The target is a ferritin/DPS domain-containing protein from Mycoplasmatota.

Target sequence: MNKLNYLYTLQASLSVLSLKIKNAHWHLQGETFFEVHEELDKLHEEVSSFTDEVAEKLVMFDMLALGSYQEVLKQSLVSEVEAKHWSVKEVSTTFAHDLKVVLDFIGTLENIDFRVQPVLDEIVLMLHKKVWMFSKLSK

Starting minibinder sequence: QSDDDREEEIEKLTLQLIEALRNGDQEGARKAIRALAELLLEMGYDDIDVIPEIFKLVNKIEELQ

The predicted pose of the binder on its target:
Amino acid sequence: MNKLNYLYTLQASLSVLSLKIKNAHWHLQGETFFEVHEELDKLHEEVSSFTDEVAEKLVMFDMLALGSYQEVLKQSLVSEVEAKHWSVKEVSTTFAHDLKVVLDFIGTLENIDFRVQPVLDEIVLMLHKKVWMFSKLSK
Amino acid sequence: QSDDDREEEIEKLTLQLIEALRNGDQEGARKAIRALAELLLEMGYDDIDVIPEIFKLVNKIEELQ
């Protein structure tokens, strides 16, 4: 197996997550709307920034980053969802789960390239914090 | 071996992966992933598709439970 294929998985998963976050951000309804609406915007900003960093790592290794929606959907660990209204509880459970899937995937990686490890460490810090935050949202 | 035997082995390993992830057992998860990856490569899956296919198996089994 290509030792950097996990970067494709990450780019794809973060890319799908990015649109899914916006879907929830645009269609949120219910109590605490203003706070949750803003937190989804912040999450989107962090996820989009890391998506760019992961894609650029691929390019730094003379690889092509994923460039189409079809490639992204094929490689993503995160499932897309059609447009719908989102409750705060759905936001809590959906994103706590999706973020944890990506976090757990990173935890299974072995022999990570030292030039990639710092980016993964930053992503792990973000994912772990957000899993906690979104898990508490519907308590 | 036969397609039925391979399918049963994949299901068994996928259940092992699910349990390892639920328990935070990183080494157990890594072992299950390696075994599943080897099987998928033998079946002709491309390298880049192996991990996404493993997680699709996880999702399918979790939906049935």

All structures here are predicted, and changes in binding are judged by a computed score rather than by experiment.

Trial 1 applies R30Y+D47V to the starting design, our initial reference, and is far inferior by the score. In the reference, Arg30 on the binder's second helix hydrogen-bonds to the backbone of target Gly107 and lies against Thr108 and Glu110. Asp47, on the binder's third helix, hydrogen-bonds to the backbone of target Met1 and Asn2. The variant cannot be placed reliably on the target. Losing these polar contacts is a plausible cause, though the two mutations cannot be judged separately.

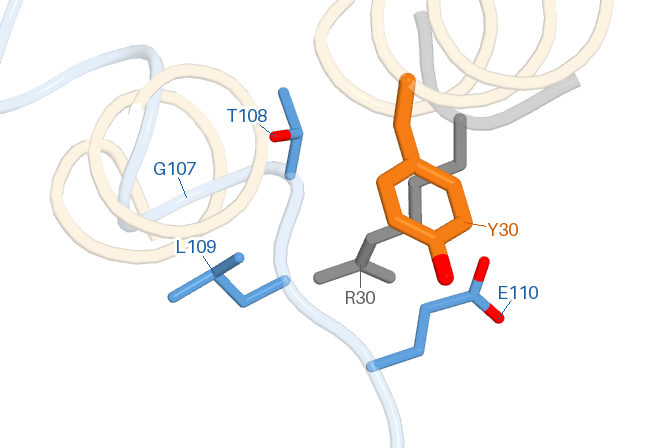
R30Y laid onto the reference pose near target Gly107, Thr108, Leu109 and Glu110, with the old side chain gray, the new one orange and target residues blue. These views use one predicted model apiece and draw its polar contacts as dashes; the text follows the consensus of the predictions, so the two can differ.

Trial 2, D47N+I48T, is also far inferior to the reference. Binder Ile48 normally rests against target Tyr8 and Gln75, and threonine offers them less nonpolar surface. Next door, asparagine keeps the shape of Asp47 but removes its charge. Either change could explain why no convincing binding arrangement emerges.

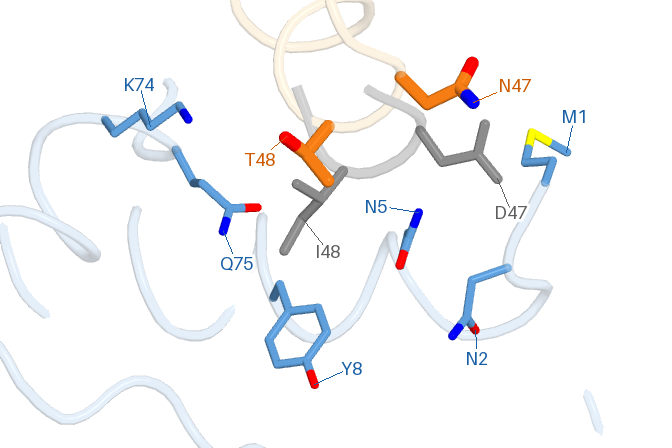
D47N+I48T with target Met1, Asn2, Asn5, Tyr8, Lys74 and Gln75.

In trial 3, P52Q is inferior by the score. Pro52, in the binder's third helix, sits against target Gln75, while the glutamine variant's placement is uncertain. Glutamine is usually the better helix former, but proline's compact ring may supply a fit or a local helix shape that a flexible side chain cannot.

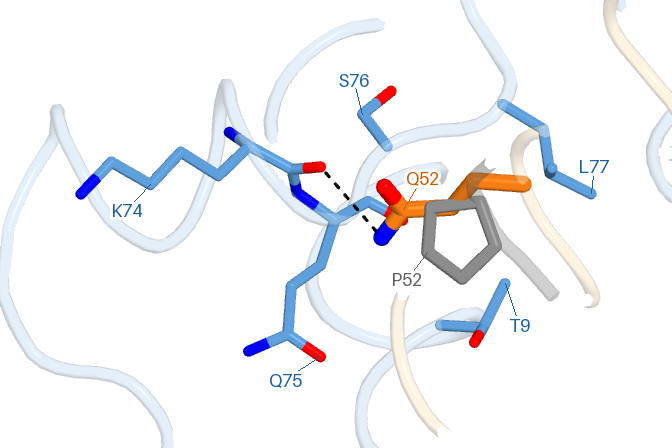
P52Q near target Thr9, Lys74, Gln75, Ser76 and Leu77.

Trial 4 combines A37D+F55E, and the score puts it far below the reference. Binder Ala37 only grazes target Met1, but Phe55, on the third helix, covers a hydrophobic patch made of target Leu77, Val101 and Phe105. The variant has no dependable pose. Burying a carboxylate on that patch would be costly, although the new aspartate may contribute too.

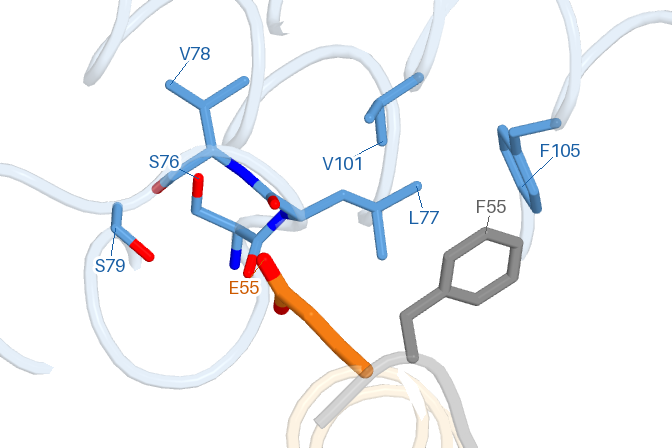
F55E laid onto the reference pose, with target residues including Leu77, Val101 and Phe105.

Trial 5 makes the single mutation D47M, which is inferior by the score. Methionine cannot reproduce the hydrogen bonds from binder Asp47 to the backbone of target Met1 and Asn2, and the modelled complex becomes uncertain. This suggests that the start of the target chain is better served by a polar partner than by extra hydrophobic surface.

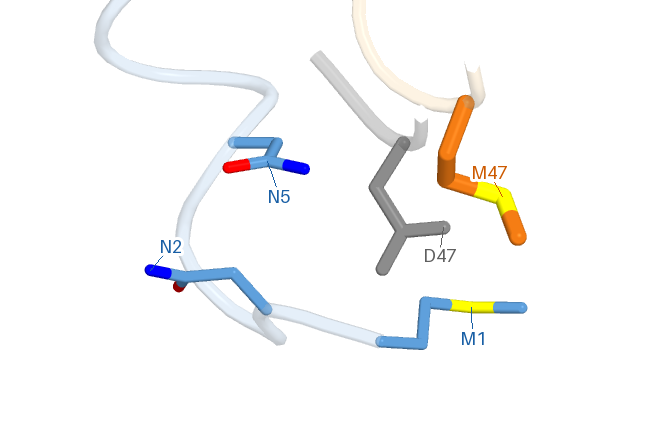
D47M beside target Met1, Asn2 and Asn5.

With R30K+I51L, trial 6 comes out inferior to the reference. Binder Lys30 still lies against target Thr108 and Glu110, but lacks arginine's hydrogen bond to the Gly107 backbone. On the third helix, Leu51 keeps isoleucine's contact with target Phe105 and adds Met1 and Tyr6, while binder Phe55 loses touch with target Val101. The missing bond or the shifted packing could be responsible, so even conservative swaps that add contacts can carry a cost.

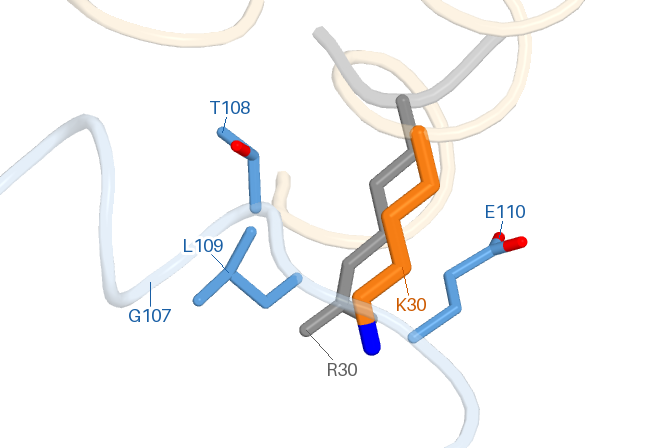
R30K with target Gly107, Thr108, Leu109 and Glu110.

Trial 7, F55M, is far inferior by the score. Where the binder's phenylalanine met target Leu77, Val101 and Phe105, methionine yields no trustworthy placement. Hydrophobicity alone seems insufficient here, and the patch probably suits the broad, rigid face of an aromatic ring.

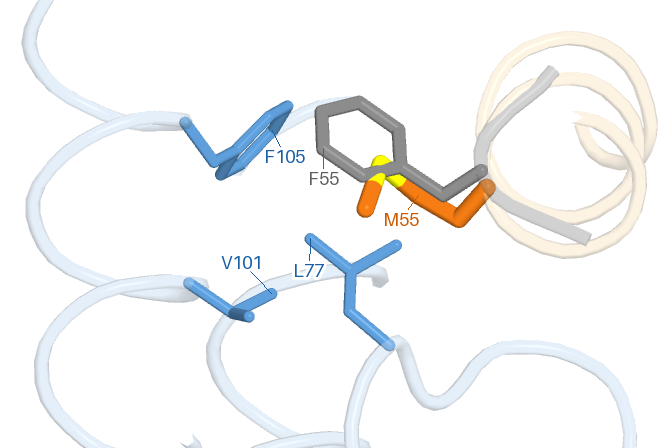
F55M laid onto the reference pose beside target Leu77, Val101 and Phe105.

F55K, in trial 8, is likewise far inferior. Lysine removes the ring and brings a positive charge toward the same nonpolar target patch, and the binder's position is again unresolved. Since uncharged methionine also fares badly, loss of the ring is the simplest explanation for both.

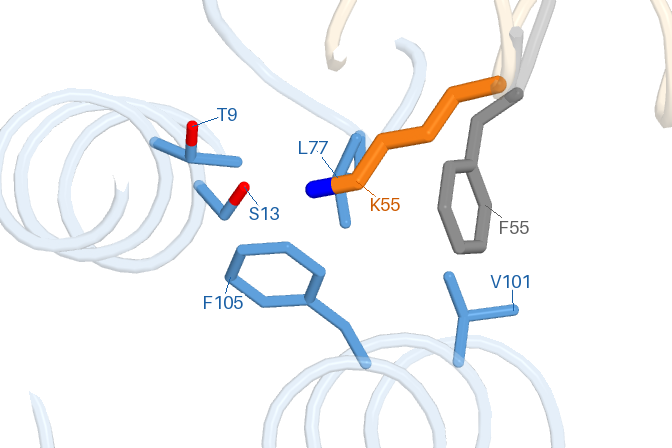
F55K laid onto the reference pose among target Thr9, Ser13, Leu77, Val101 and Phe105.

Trial 9 introduces A29T, and by the score it is far inferior to the reference. Ala29, on the binder's second helix, only brushes target Thr108, and the variant gives no reliable contacts to compare. The contacts do not explain so large a drop. Threonine's branched side chain might crowd the site or weaken the helix.

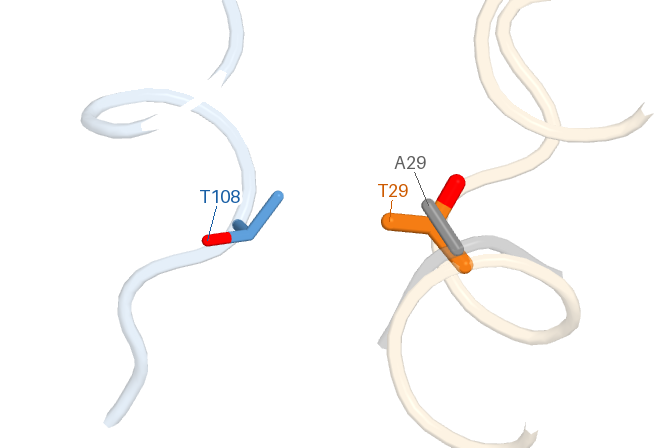
A29T next to target Thr108.

In trial 10, D47L+V50W proves far inferior by the score. Leucine cannot make the side-chain hydrogen bonds of binder Asp47, and tryptophan adds a large ring where binder Val50 just skims target Met1. With no credible pose to inspect, lost polar contacts and crowding both remain possible causes.

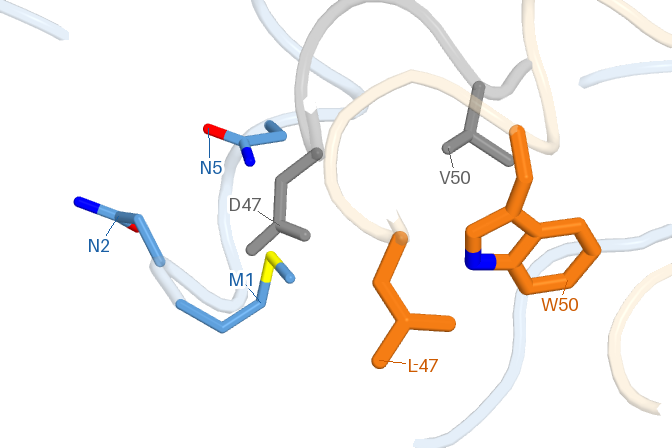
D47L+V50W near target Met1, Asn2 and Asn5.

Trial 11, D47E, is about level with the reference and is not carried forward. Binder Glu47 still touches target Met1 and hydrogen-bonds to its backbone, although the bond to Asn2 disappears, as does one between binder Asp49 and target Gln75. Set beside D47M, this suggests that keeping a carboxylate matters more than its exact reach.

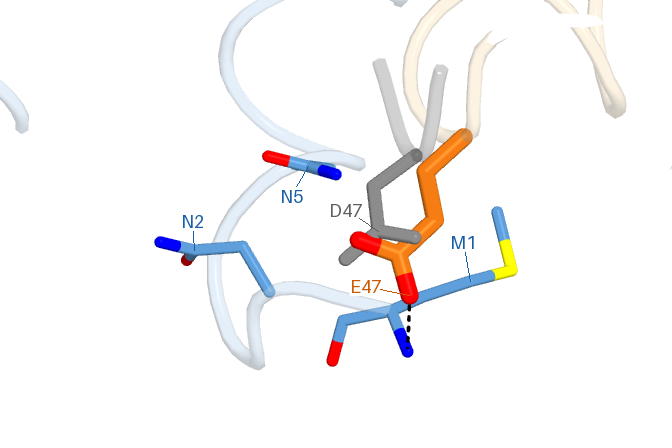
D47E with target Met1, Asn2 and Asn5.

Trial 12 tests A37W, which the score rates inferior. Ala37, on the binder's second helix, makes only glancing contact with target Met1, and with tryptophan the complex is no longer well defined. A light contact need not mean spare room, and the large ring may simply not fit.

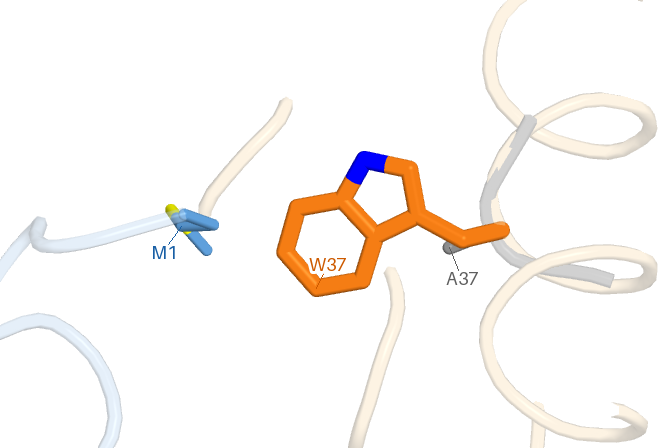
A37W beside target Met1.

L21N makes trial 13 inferior to the reference. Leu21, on the binder's first helix, leans on target Asp104. Asparagine could in principle hydrogen-bond to that residue, but no settled pose supports this. The position probably depends on nonpolar bulk against the target helix, even though its partner is charged.

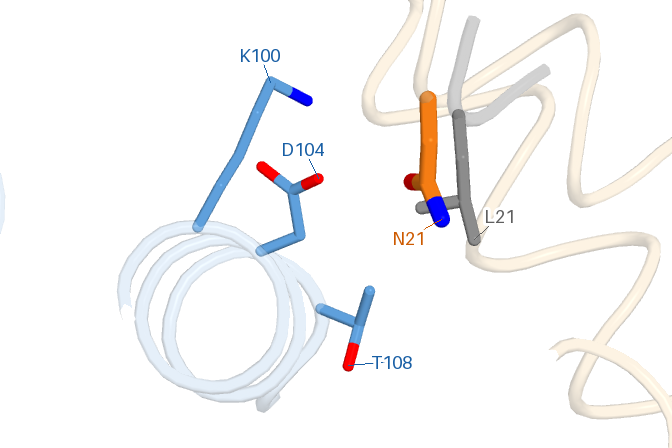
L21N near target Lys100, Asp104 and Thr108.

Trial 14 pairs R30H+I51S and is far inferior by the score. Histidine lacks the reach that takes binder Arg30 to the backbone of target Gly107, while serine removes most of the surface that binder Ile51 presents to target Phe105. The variant's placement is unclear, and either loss could account for that.

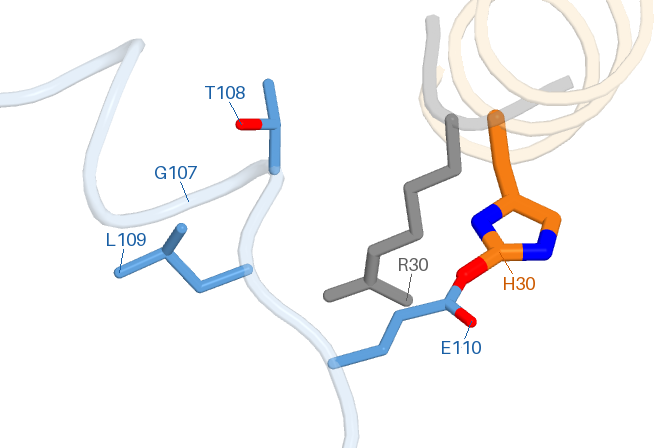
R30H with target Gly107, Thr108, Leu109 and Glu110.

In trial 15, R30L alone is far inferior to the reference. Leucine might mimic some of arginine's packing against target Thr108 and Glu110, but its side chain cannot hydrogen-bond to Gly107, and no firm pose results. This isolates binder Arg30 as important, probably because its long, positively charged side chain can donate hydrogen bonds to backbone carbonyls at the end of the target helix.

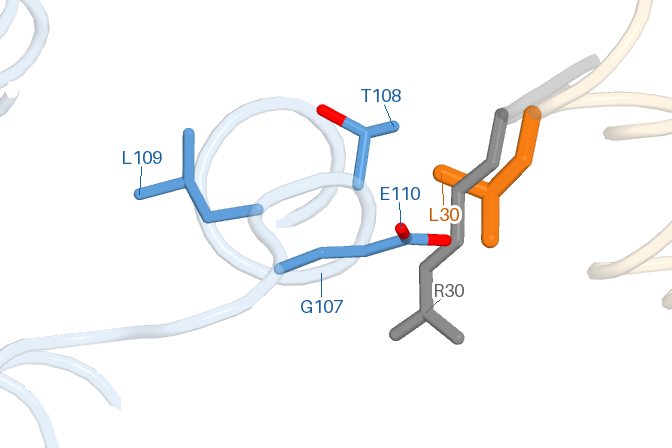
R30L beside target Gly107, Thr108, Leu109 and Glu110.

Trial 16, L21F, is superior by the score and becomes the reference. Binder Phe21 keeps leucine's contact with target Asp104, extends to Thr108, and hydrogen-bonds to target Lys100 through its own backbone. Nearby, binder Gln26 now touches target Gly107 and bonds to its backbone, and binder Arg30 gains a hydrogen bond to the backbone of target Leu109. The larger ring seems to fill the site better and help seat the second helix, which fits the opposite result with small, polar asparagine.

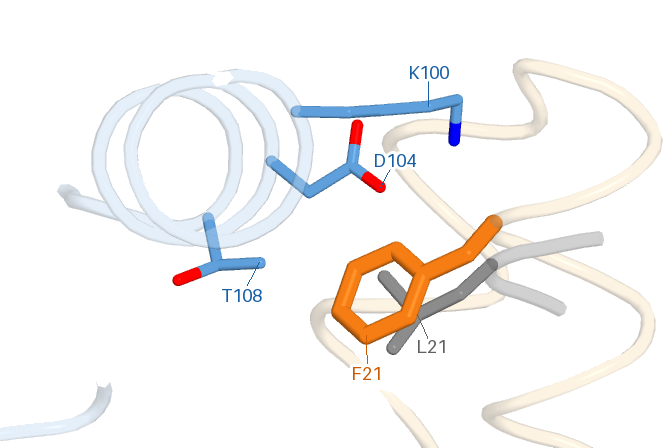
L21F near target Lys100, Asp104 and Thr108.

Trial 17 adds D49L to the Phe21 design and is superior to it, so this mutation is kept too. Asp49, on the binder's third helix, had a salt bridge with target Lys74 and a hydrogen bond to Gln75. Leucine gives up both and rests against Lys74, while binder Ile48 gains contact with target Asn5. Exposed salt bridges often contribute little because water competes for them, and lysine's long hydrocarbon stem may be more useful here as a packing surface.

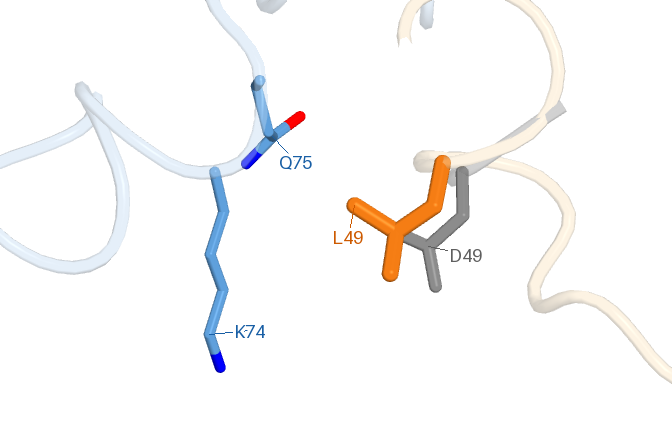
D49L with target Lys74 and Gln75.

In trial 18, I33V+K56R is superior by the score, and both mutations join the reference. On the binder's second helix, Val33 touches target Thr108 as isoleucine did. Position 56, on the third helix, has no persistent target contact as either lysine or arginine. Binder Gln26 loses its packing against target Gly107. These contacts do not explain the gain, and neither mutation can be credited alone.

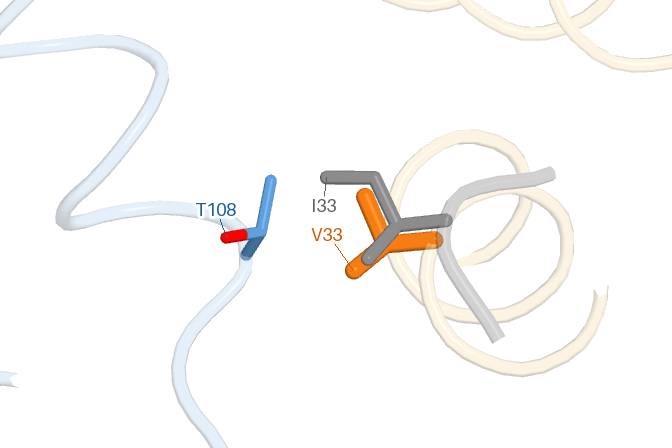
I33V next to target Thr108.

Trial 19, D4E, leaves the score essentially unchanged, and the reference stays as it is. Neither aspartate nor glutamate at this position on the binder's first helix makes lasting contact with the target, so a slightly longer side chain with the same charge presumably has little to alter.

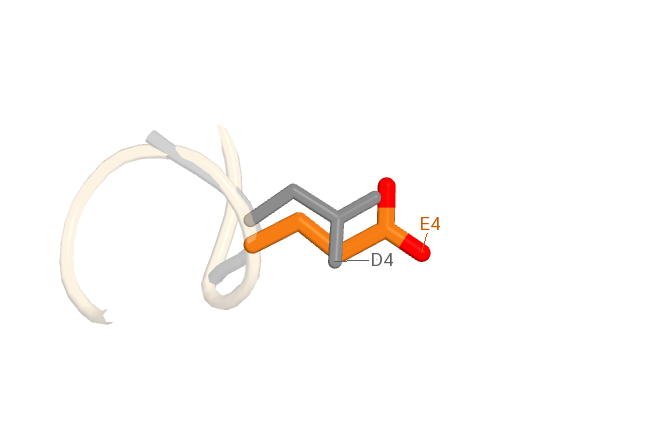
D4E on the binder, with no target residue close enough to be drawn.

The best design overall comes from trial 18 and carries L21F+I33V+D49L+K56R. It is far superior to the start by the score, and its interface is predicted with confidence.

Final minibinder sequence: QSDDDREEEIEKLTLQLIEAFRNGDQEGARKAVRALAELLLEMGYDDILVIPEIFRLVNKIEELQ

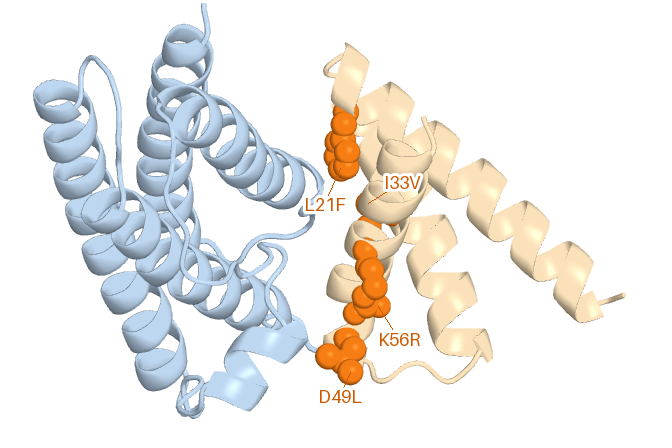
The whole final complex, with the target pale blue, the binder pale orange and the side chains that differ from the start as orange spheres.

Against this target, the predictions favor a largely hydrophobic face on the binder's third helix. Phe55 covers target Leu77, Val101 and Phe105, and neither methionine nor lysine can replace it. Binder Pro52 meets target Gln75, and at position 49 leucine is preferred to aspartate against target Lys74. Binder Ile51 contacts target Phe105, and Ile48 contacts target Asn5, Tyr8 and Gln75, though neither isoleucine is tested alone. Binder position 47 appears to need an acidic side chain near the start of the target chain. In the final model, Asp47 hydrogen-bonds to target Asn5 and, along with binder Leu41, touches target Met1.

Along target Asp104 to Glu110, the predictions favor packing combined with hydrogen bonds to the backbone. That means phenylalanine at binder position 21, against target Asp104 and Thr108, and arginine at position 30, bonding to target Gly107 and Leu109. In support, binder Gln26 also bonds to target Gly107, Val33 rests on target Thr108, and Arg34 forms a salt bridge with target Glu110.

For predicted binding, the changes to avoid are removing the ring at binder position 55, replacing Arg30 or Pro52, making position 47 hydrophobic or position 21 small and polar, and enlarging Ala29 or Ala37, which seem best left small even though they hardly contact the target.